The starting design was a nanobody of 113 residues, modelled against a DUF4136 domain-containing protein from Thalassospira. It sat with its framework and two of its binding loops, CDR2 and CDR3, against the target's helices and neighbouring loops.

Target sequence: MKMVKIMMAGAMAMLLAACSTGPRVYTDADPAADFSRYRTFAFYESAGKSDEKYATLHGQRIEDAVSAALEARGYRVDINTPDILINYHLKTEEKTRTSPPVYYGGYYGYRSGMYVGWPGYVEPGYVDNYTEGTISVDMVDRRTDQMIWEGTAVGRIDSEFRNNPDQGVRKAVGAIFGKYPYVAGSSVPVIPAAQ

Starting design: EVQLVESGGGVVQPGGSLRLSCVASRISFDIYDMAWYRQTPGNQRDWLATIFAGGSTAYADSVKGRFTVSRDNAKNTVYLQMNSLRPEDTALYYCRDYFYAYWGQGTLVTVSS

A model of the two together, with the target as the first chain:
Amino acid sequence: MKMVKIMMAGAMAMLLAACSTGPRVYTDADPAADFSRYRTFAFYESAGKSDEKYATLHGQRIEDAVSAALEARGYRVDINTPDILINYHLKTEEKTRTSPPVYYGGYYGYRSGMYVGWPGYVEPGYVDNYTEGTISVDMVDRRTDQMIWEGTAVGRIDSEFRNNPDQGVRKAVGAIFGKYPYVAGSSVPVIPAAQ
Amino acid sequence: EVQLVESGGGVVQPGGSLRLSCVASRISFDIYDMAWYRQTPGNQRDWLATIFAGGSTAYADSVKGRFTVSRDNAKNTVYLQMNSLRPEDTALYYCRDYFYAYWGQGTLVTVSS
Repeated sequence: MKMVKIMMAGAMAMLLAACSTGPRVYTDADPAADFSRYRTFAFYESAGKSDEKYATLHGQRIEDAVSAALEARGYRVDINTPDILINYHLKTEEKTRTSPPVYYGGYYGYRSGMYVGWPGYVEPGYVDNYTEGTISVDMVDRRTDQMIWEGTAVGRIDSEFRNNPDQGVRKAVGAIFGKYPYVAGSSVPVIPAAQ
Repeated sequence: EVQLVESGGGVVQPGGSLRLSCVASRISFDIYDMAWYRQTPGNQRDWLATIFAGGSTAYADSVKGRFTVSRDNAKNTVYLQMNSLRPEDTALYYCRDYFYAYWGQGTLVTVSS
């Protein structure tokens, strides 16, 4: 008397959750810019203005996070005559990811006059809708009106972000400025990228 | 509530050394950028040095080569080793947390002959 046990255990699908990744970060710098000239910053009066509600609600969080990142590098706010003007943008986009059905085959074996096997089944496919967020930070030389540096972070907006948006914004801006190698008044990169 | 407490200030002669400490409470120290500033009366606080969460450091030109910032995450402590002190280094020294934007109360350093 042989009974095939149903393999139920792994019903706890959790495999992909372990693959959390930080935001994707892209940066670009004007190779002709002399970063030793910059010690102070301010935001454009129109920085972050958009018709989207998310841009309005998160504007102050982005400004606070960018200010903290620049101040940690020795820059100082000067609303009257800054060396650098900062603009930023927040965009969201709805995205769709699909997964195909997964087939788990059954099998038969015939040994000693008996069948040995268990039934196969099909795990249905799914559609995964999610929101992608993009934060871009632009640094402009106030005197020349030339962009000197830009950093962009792209990542998924999930329930953790929605529950604690201040930390989410700070993390994204921190990732952007993790690629910013300068300190106030110096053109020599002094902050190596983390390994 | 996060608290930052500076210590190690005192009176020292020119050319001397001091080591300042900043102890943080109620935060996970290893994920935050920490910095040292100083202030003389009537002036803004001047940035001196930052130690980033990843362990890299940055210094203002006025202290580069003389001051060294370091951290001990197990003790939630940031240090500022100040060497070759000058009378113009006389100030109230602050540590700062950039994530929550807290300041410490400061510790006084006096460099005089």

In the binder's framework, Tyr37 and Gln44 hydrogen-bonded to target Glu71 and Arg76 respectively, while Trp47 lay against target Arg73, Gly74 and Val183. CDR2 reached target Ala72, Arg73, Ile191 and Pro192, and CDR3 met target Ala68, Glu71, Ala72 and Arg170. Numbering runs sequentially along each chain and follows no antibody scheme.

However plausible, the structures and binding effects here are predictions, not measurements. Each candidate was made from, and compared with, the best design so far, called the template.

The first candidate, Tyr98 to Arg in CDR3, was predicted to bind far less tightly than the template. The tyrosine had rested on target Ala68, Glu71 and Ala72 and hydrogen-bonded to the Glu71 backbone. Arginine yielded no reliable pose, perhaps because a flexible, charged chain suited this alanine-rich surface poorly.

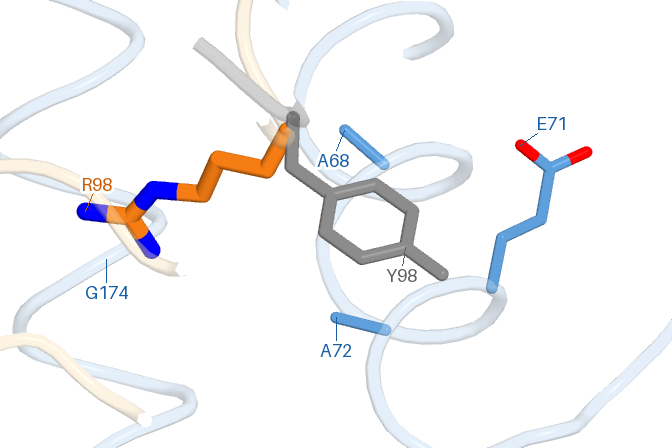
Tyr98 to Arg, laid onto the earlier pose, with the old side chain gray, the new one orange, and target Ala68, Glu71, Ala72 and Gly174 blue. Each close-up shows one of several predicted models, with close polar atoms joined by dashes; the text goes by what most predictions agree on, which may be fewer bonds.

In silico, the affinity of the CDR2 variant Thr57 to Val was on par with the template's. Threonine had only grazed target Val190, and valine made no lasting contact, so the hydroxyl apparently mattered little. The template kept threonine.

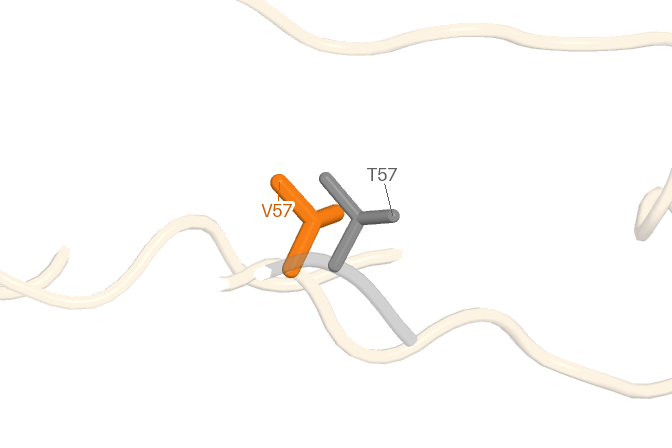
Thr57 to Val, with no target residue close enough to draw.

What Phe52 to Met in CDR2 did to predicted binding was weaken it greatly. The ring had lain against target Arg73 and Ile191, and the candidate could not be placed with confidence. Methionine is also hydrophobic, so the ring's shape may have mattered.

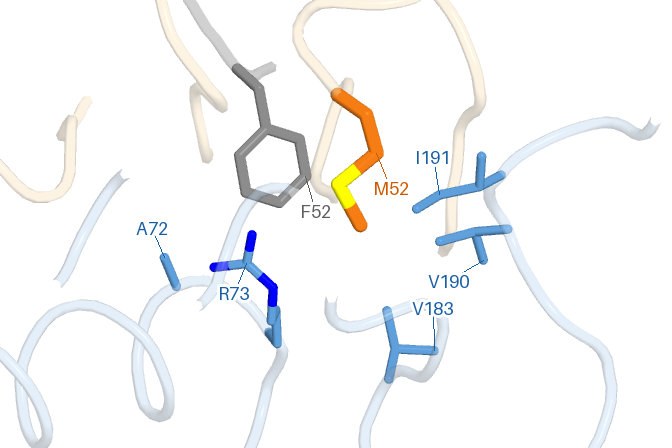
Phe52 to Met near target Arg73, Val190 and Ile191.

The bottom line on Phe52 to Asp with Ser56 to Gly was much poorer computed binding. Besides the ring, this removed the CDR2 serine that had touched target Pro192, and no dependable pose emerged. Charge beside a partly hydrophobic patch could have been responsible, as could a looser loop.

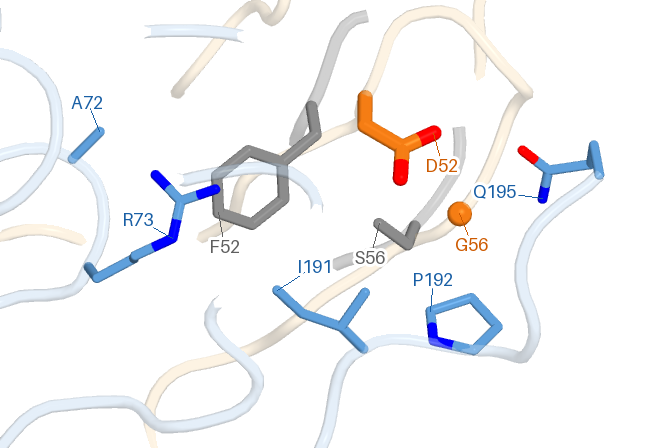
Phe52 to Asp and Ser56 to Gly near target Arg73, Ile191 and Pro192.

With Phe99 to Tyr in CDR3, the binder was expected to bind more tightly. Both residues leaned on target Arg170 and hydrogen-bonded to it through their backbone, so the contacts did not explain the gain. This candidate became the template.

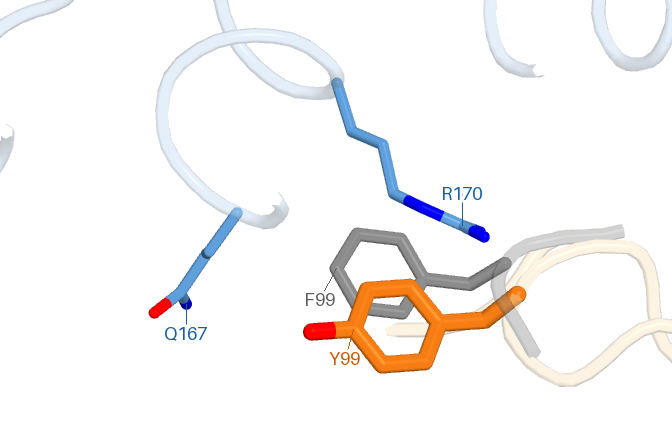
Phe99 to Tyr beside target Gln167 and Arg170.

Swapped into the template, Thr50 to Leu and Phe52 to Trp severely impaired modelled binding. Leucine touched target Ala72 and Arg73 but lacked threonine's hydrogen bond to the Ala72 backbone. Tryptophan left that patch for target Pro181, Val183, Val190 and Ile191, bonding to the Tyr180 backbone. The pose shifted, and binder Tyr98 lost its hold on target Glu71 and Ala72. New contacts, including a salt bridge from binder Asp33 to target Arg73, evidently did not compensate.

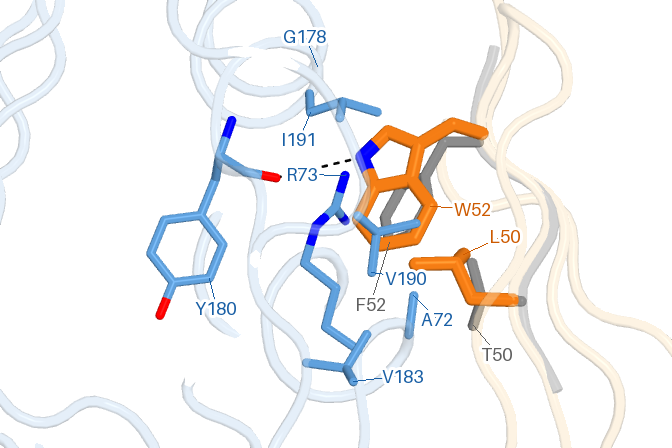
Thr50 to Leu and Phe52 to Trp, with the old binder laid onto the new pose, near target Ala72, Arg73 and Tyr180.

The candidate carrying Thr57 to Gly and Tyr99 to Ser was predicted to bind less tightly. Serine gave up the tyrosine's contacts with target Arg170, while glycine lost only glancing ones with target Val190 and Ile191. The former seemed the likelier cost, though binder Phe52 also slipped off target Ala72.

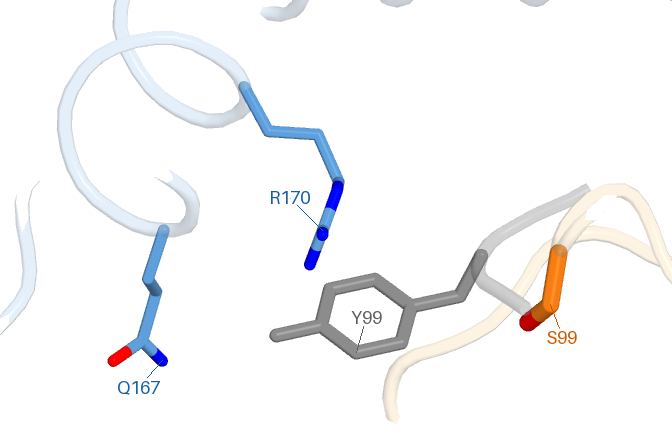
Tyr99 to Ser beside target Gln167 and Arg170.

For Tyr99 to Met, computed affinity was about level with the template's. Methionine still lay against target Arg170 without the backbone hydrogen bond, suggesting that nonpolar contact sufficed here. The template retained tyrosine.

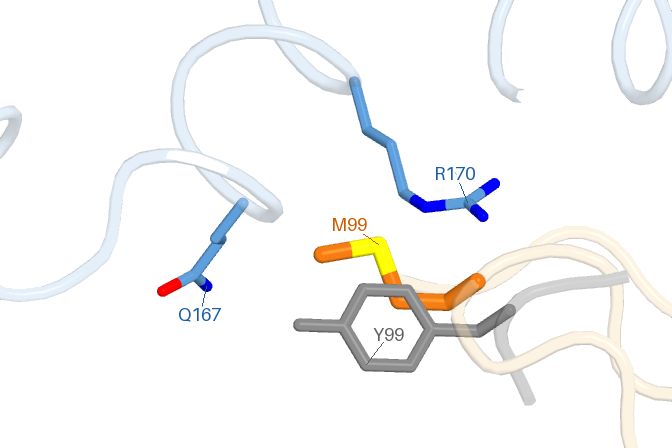
Tyr99 to Met beside target Gln167 and Arg170.

The predicted effect of Phe52 to Leu was to weaken binding sharply. In this template the ring rested on target Ala72 and Arg73, whereas leucine gave no trustworthy pose. Like methionine, it lacks the flat face that can lie along an arginine, a plausible reason for both results.

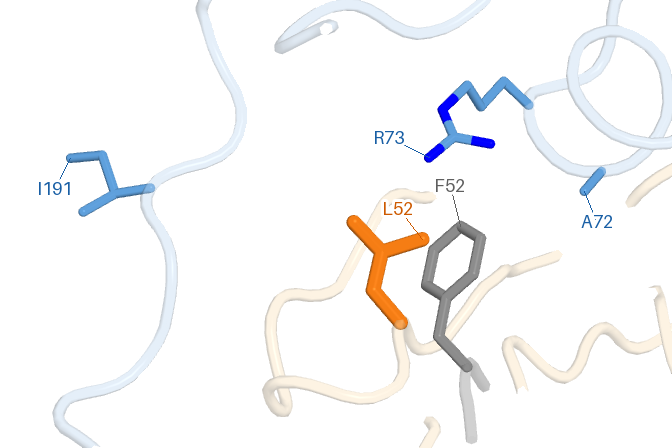
Phe52 to Leu near target Ala72, Arg73 and Ile191.

The verdict on Tyr98 to Ala with Tyr99 to Leu was improved predicted binding. The pose shifted, and binder position 98 traded its contacts with target Glu71 and Ala72 for a backbone-to-backbone hydrogen bond with Ala69. Leucine lost the hydrogen bond to target Arg170 but spread across Arg170, Val173 and Gly174. Binder Asp33 gained a salt bridge to target Arg73, and binder Ala35 met target Ala72, while binder Trp47, Thr50 and Phe52 each lost some packing. A smaller residue at 98 may have let CDR3 settle closer, though neither mutation was tested alone. Both entered the template.

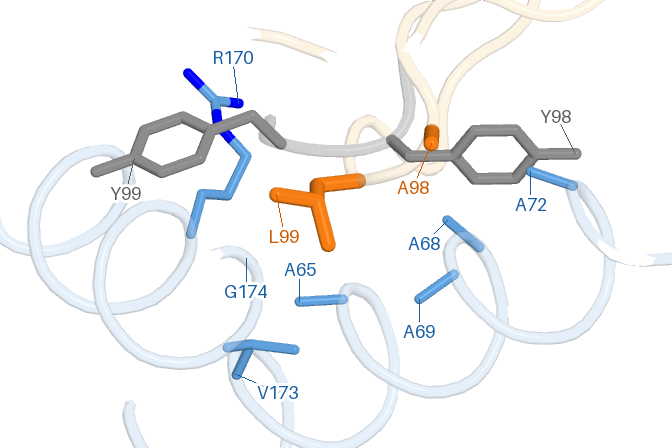
Tyr98 to Ala and Tyr99 to Leu, with the old binder laid onto the new pose, near target Ala69, Arg170, Val173 and Gly174.

With Leu99 to Trp, the binder was expected to bind far less tightly. Tryptophan made a backbone hydrogen bond to target Arg170 and touched Lys171 and Gly174, but lost leucine's packing against Arg170 and Val173. Binder Tyr37 also came off target Glu71. The indole was probably too large for the space leucine filled.

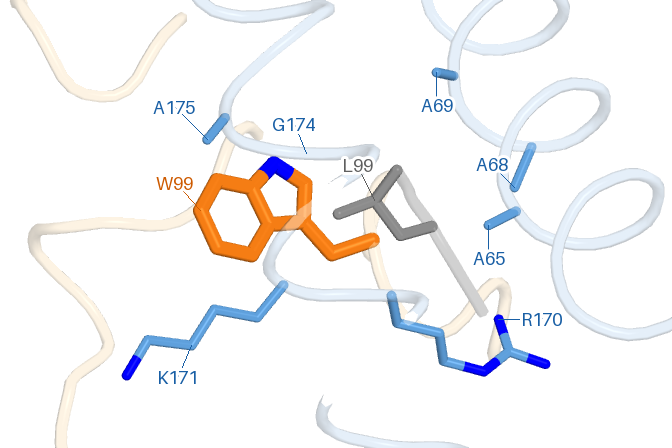
Leu99 to Trp near target Arg170, Lys171 and Gly174.

Introduced together, Phe29 to Asp in CDR1 and Tyr100 to Asp in CDR3 boosted modelled binding. Before and after, position 29 had no stable contact and position 100 only brushed target Ala68 and Arg170. Elsewhere, binder Tyr32 and Gln44 gained contact with target Arg170 and Arg76 respectively. Negative charge may have suited this arginine-rich site, but the mutated residues' own contacts offered no explanation. Both mutations were carried forward.

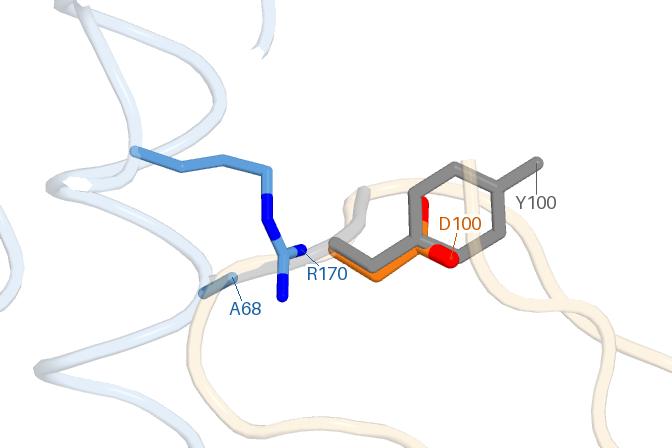
Tyr100 to Asp near target Ala68 and Arg170.

The CDR1 candidate Asp33 to Ser was predicted to bind about as tightly as the template. It lost the salt bridge to target Arg73 and put nothing in its place. Such bridges can contribute little when water solvates the separated charges nearly as well. Aspartate stayed in the template.

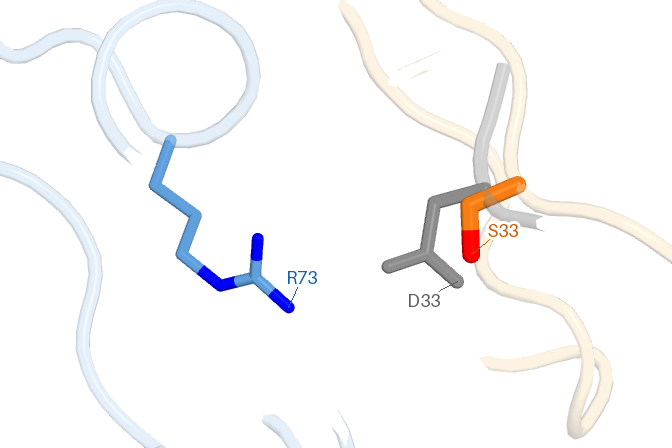
Asp33 to Ser beside target Arg73.

In silico, affinity declined steeply with Ser56 to Phe and Leu99 to Trp. Phenylalanine exchanged serine's hydrogen bond to the backbone of target Val190 for contact with Ile191 and Pro192, and tryptophan again missed target Val173. Tryptophan alone had already been very costly, so the effect at position 56 remained unclear.

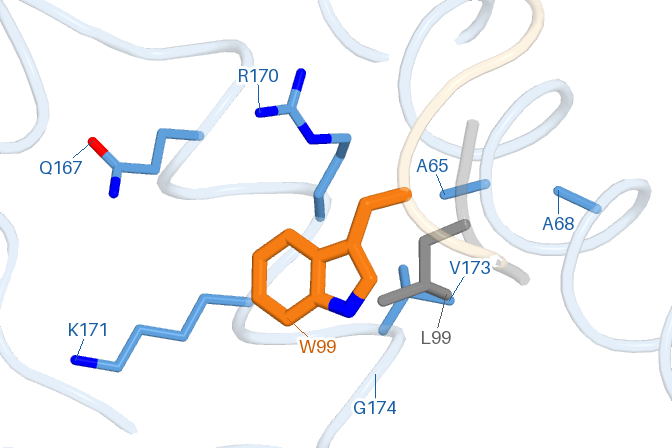
Leu99 to Trp near target Arg170, Val173 and Gly174.

What Arg96 to Trp in CDR3 did to computed binding was weaken it drastically. Arginine had rested on target Ala68 and formed a salt bridge with Glu71. Tryptophan touched target Ala68 and Ala72 but could not pair with the charge. The pose shifted and binder Tyr32, Ala35 and Gln44 lost contacts, so both lost charge and added bulk may have counted.

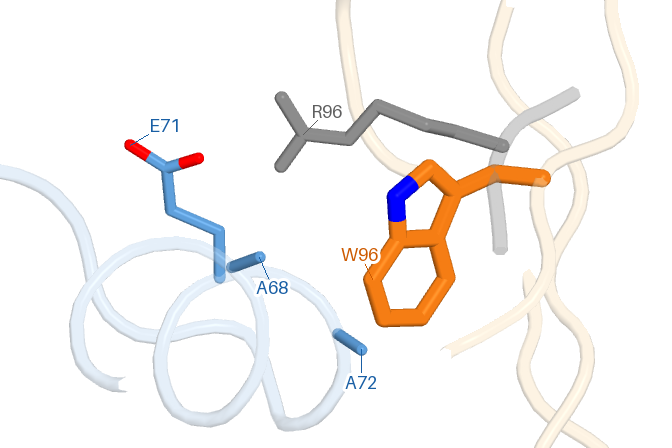
Arg96 to Trp near target Ala68, Glu71 and Ala72.

Asp33 to Thr with Phe52 to Met came down to much poorer predicted binding. Threonine lost the salt bridge to target Arg73, and methionine only skimmed target Arg73, Val190 and Ile191, where the ring had sat firmly. Since serine at 33 had been tolerated and methionine at 52 had not, the missing ring was the likelier cause.

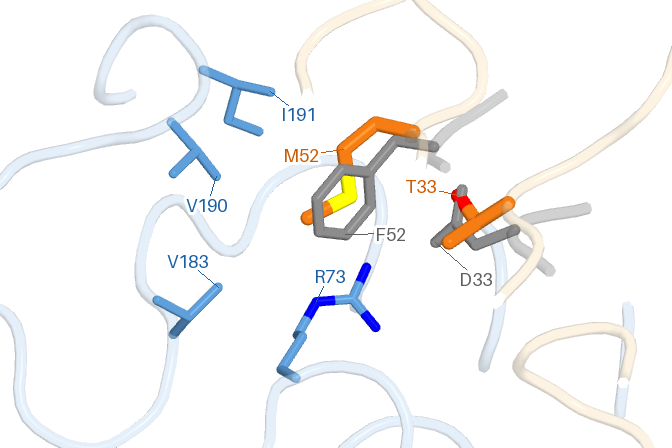
Asp33 to Thr and Phe52 to Met near target Arg73, Val190 and Ile191.

With Asp30 to Ser in CDR1 and Ala98 to Phe, the binder was expected to bind less tightly. Serine lost only a faint touch on target Gln167. Phenylalanine reached target Ala68, Ala69, Arg170, Val173 and Gly174, but the backbone bond to Ala69 disappeared, as did salt bridges from binder Asp46 and Asp97 to target Arg76 and Arg170 respectively. The ring may have won its contacts at other residues' expense.

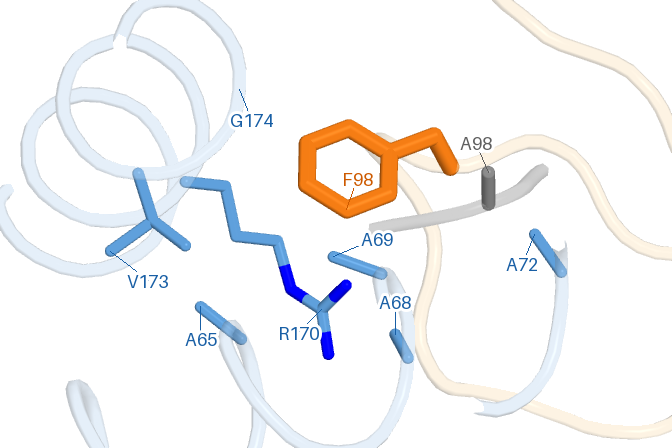
Ala98 to Phe near target Ala68, Ala69, Arg170 and Val173.

Placed in the template, Arg96 to Ser and Asp100 to Ser impaired modelled binding. Position 96 lost both its contact with target Ala68 and its salt bridge to Glu71, while position 100 stayed marginal. Binder Tyr32 and Ala101 also parted from target Arg170 and Asp64 respectively. This again pointed to the binder's arginine, without isolating it.

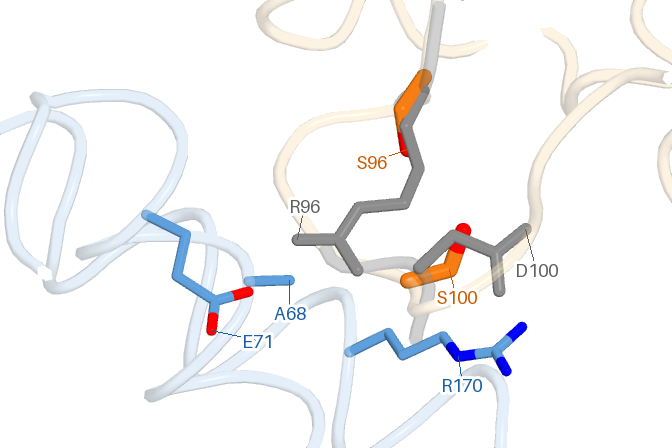
Arg96 to Ser and Asp100 to Ser near target Ala68, Glu71 and Arg170.

The best design overall differed from the start by Phe29 to Asp, Tyr98 to Ala, Phe99 to Leu and Tyr100 to Asp. It was predicted to bind far better than the starting design, with a confidently modelled interface.

Final design: EVQLVESGGGVVQPGGSLRLSCVASRISDDIYDMAWYRQTPGNQRDWLATIFAGGSTAYADSVKGRFTVSRDNAKNTVYLQMNSLRPEDTALYYCRDALDAYWGQGTLVTVSS

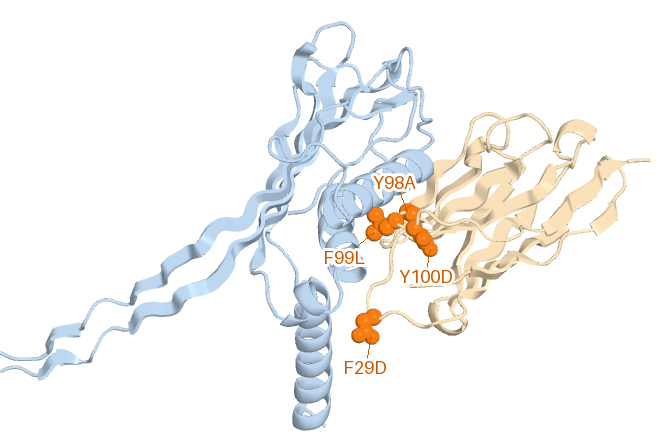
The final complex, with the target pale blue, the binder pale orange and the side chains that differ from the start as orange spheres.

Against this target, the predictions favored a binder with phenylalanine at 52, lying on target Arg73, Val190 and Ile191, and arginine at 96, paired with target Glu71. In CDR3 they favored a small alanine at 98 together with a medium-sized, hydrophobic leucine at 99, reaching target Ala69, Arg170, Val173 and Gly174. Around these, binder Tyr37, Trp47 and Thr50 hydrogen-bonded to the backbone of target Ala72, and binder aspartates met the target's arginines, although the bridge from Asp33 appeared dispensable. Aspartates at binder positions 29 and 100 were favored as a pair. The changes to avoid, by these predictions, were replacing binder Phe52 or Arg96, putting tryptophan at 99, and adding bulky side chains that gained contacts of their own while displacing others.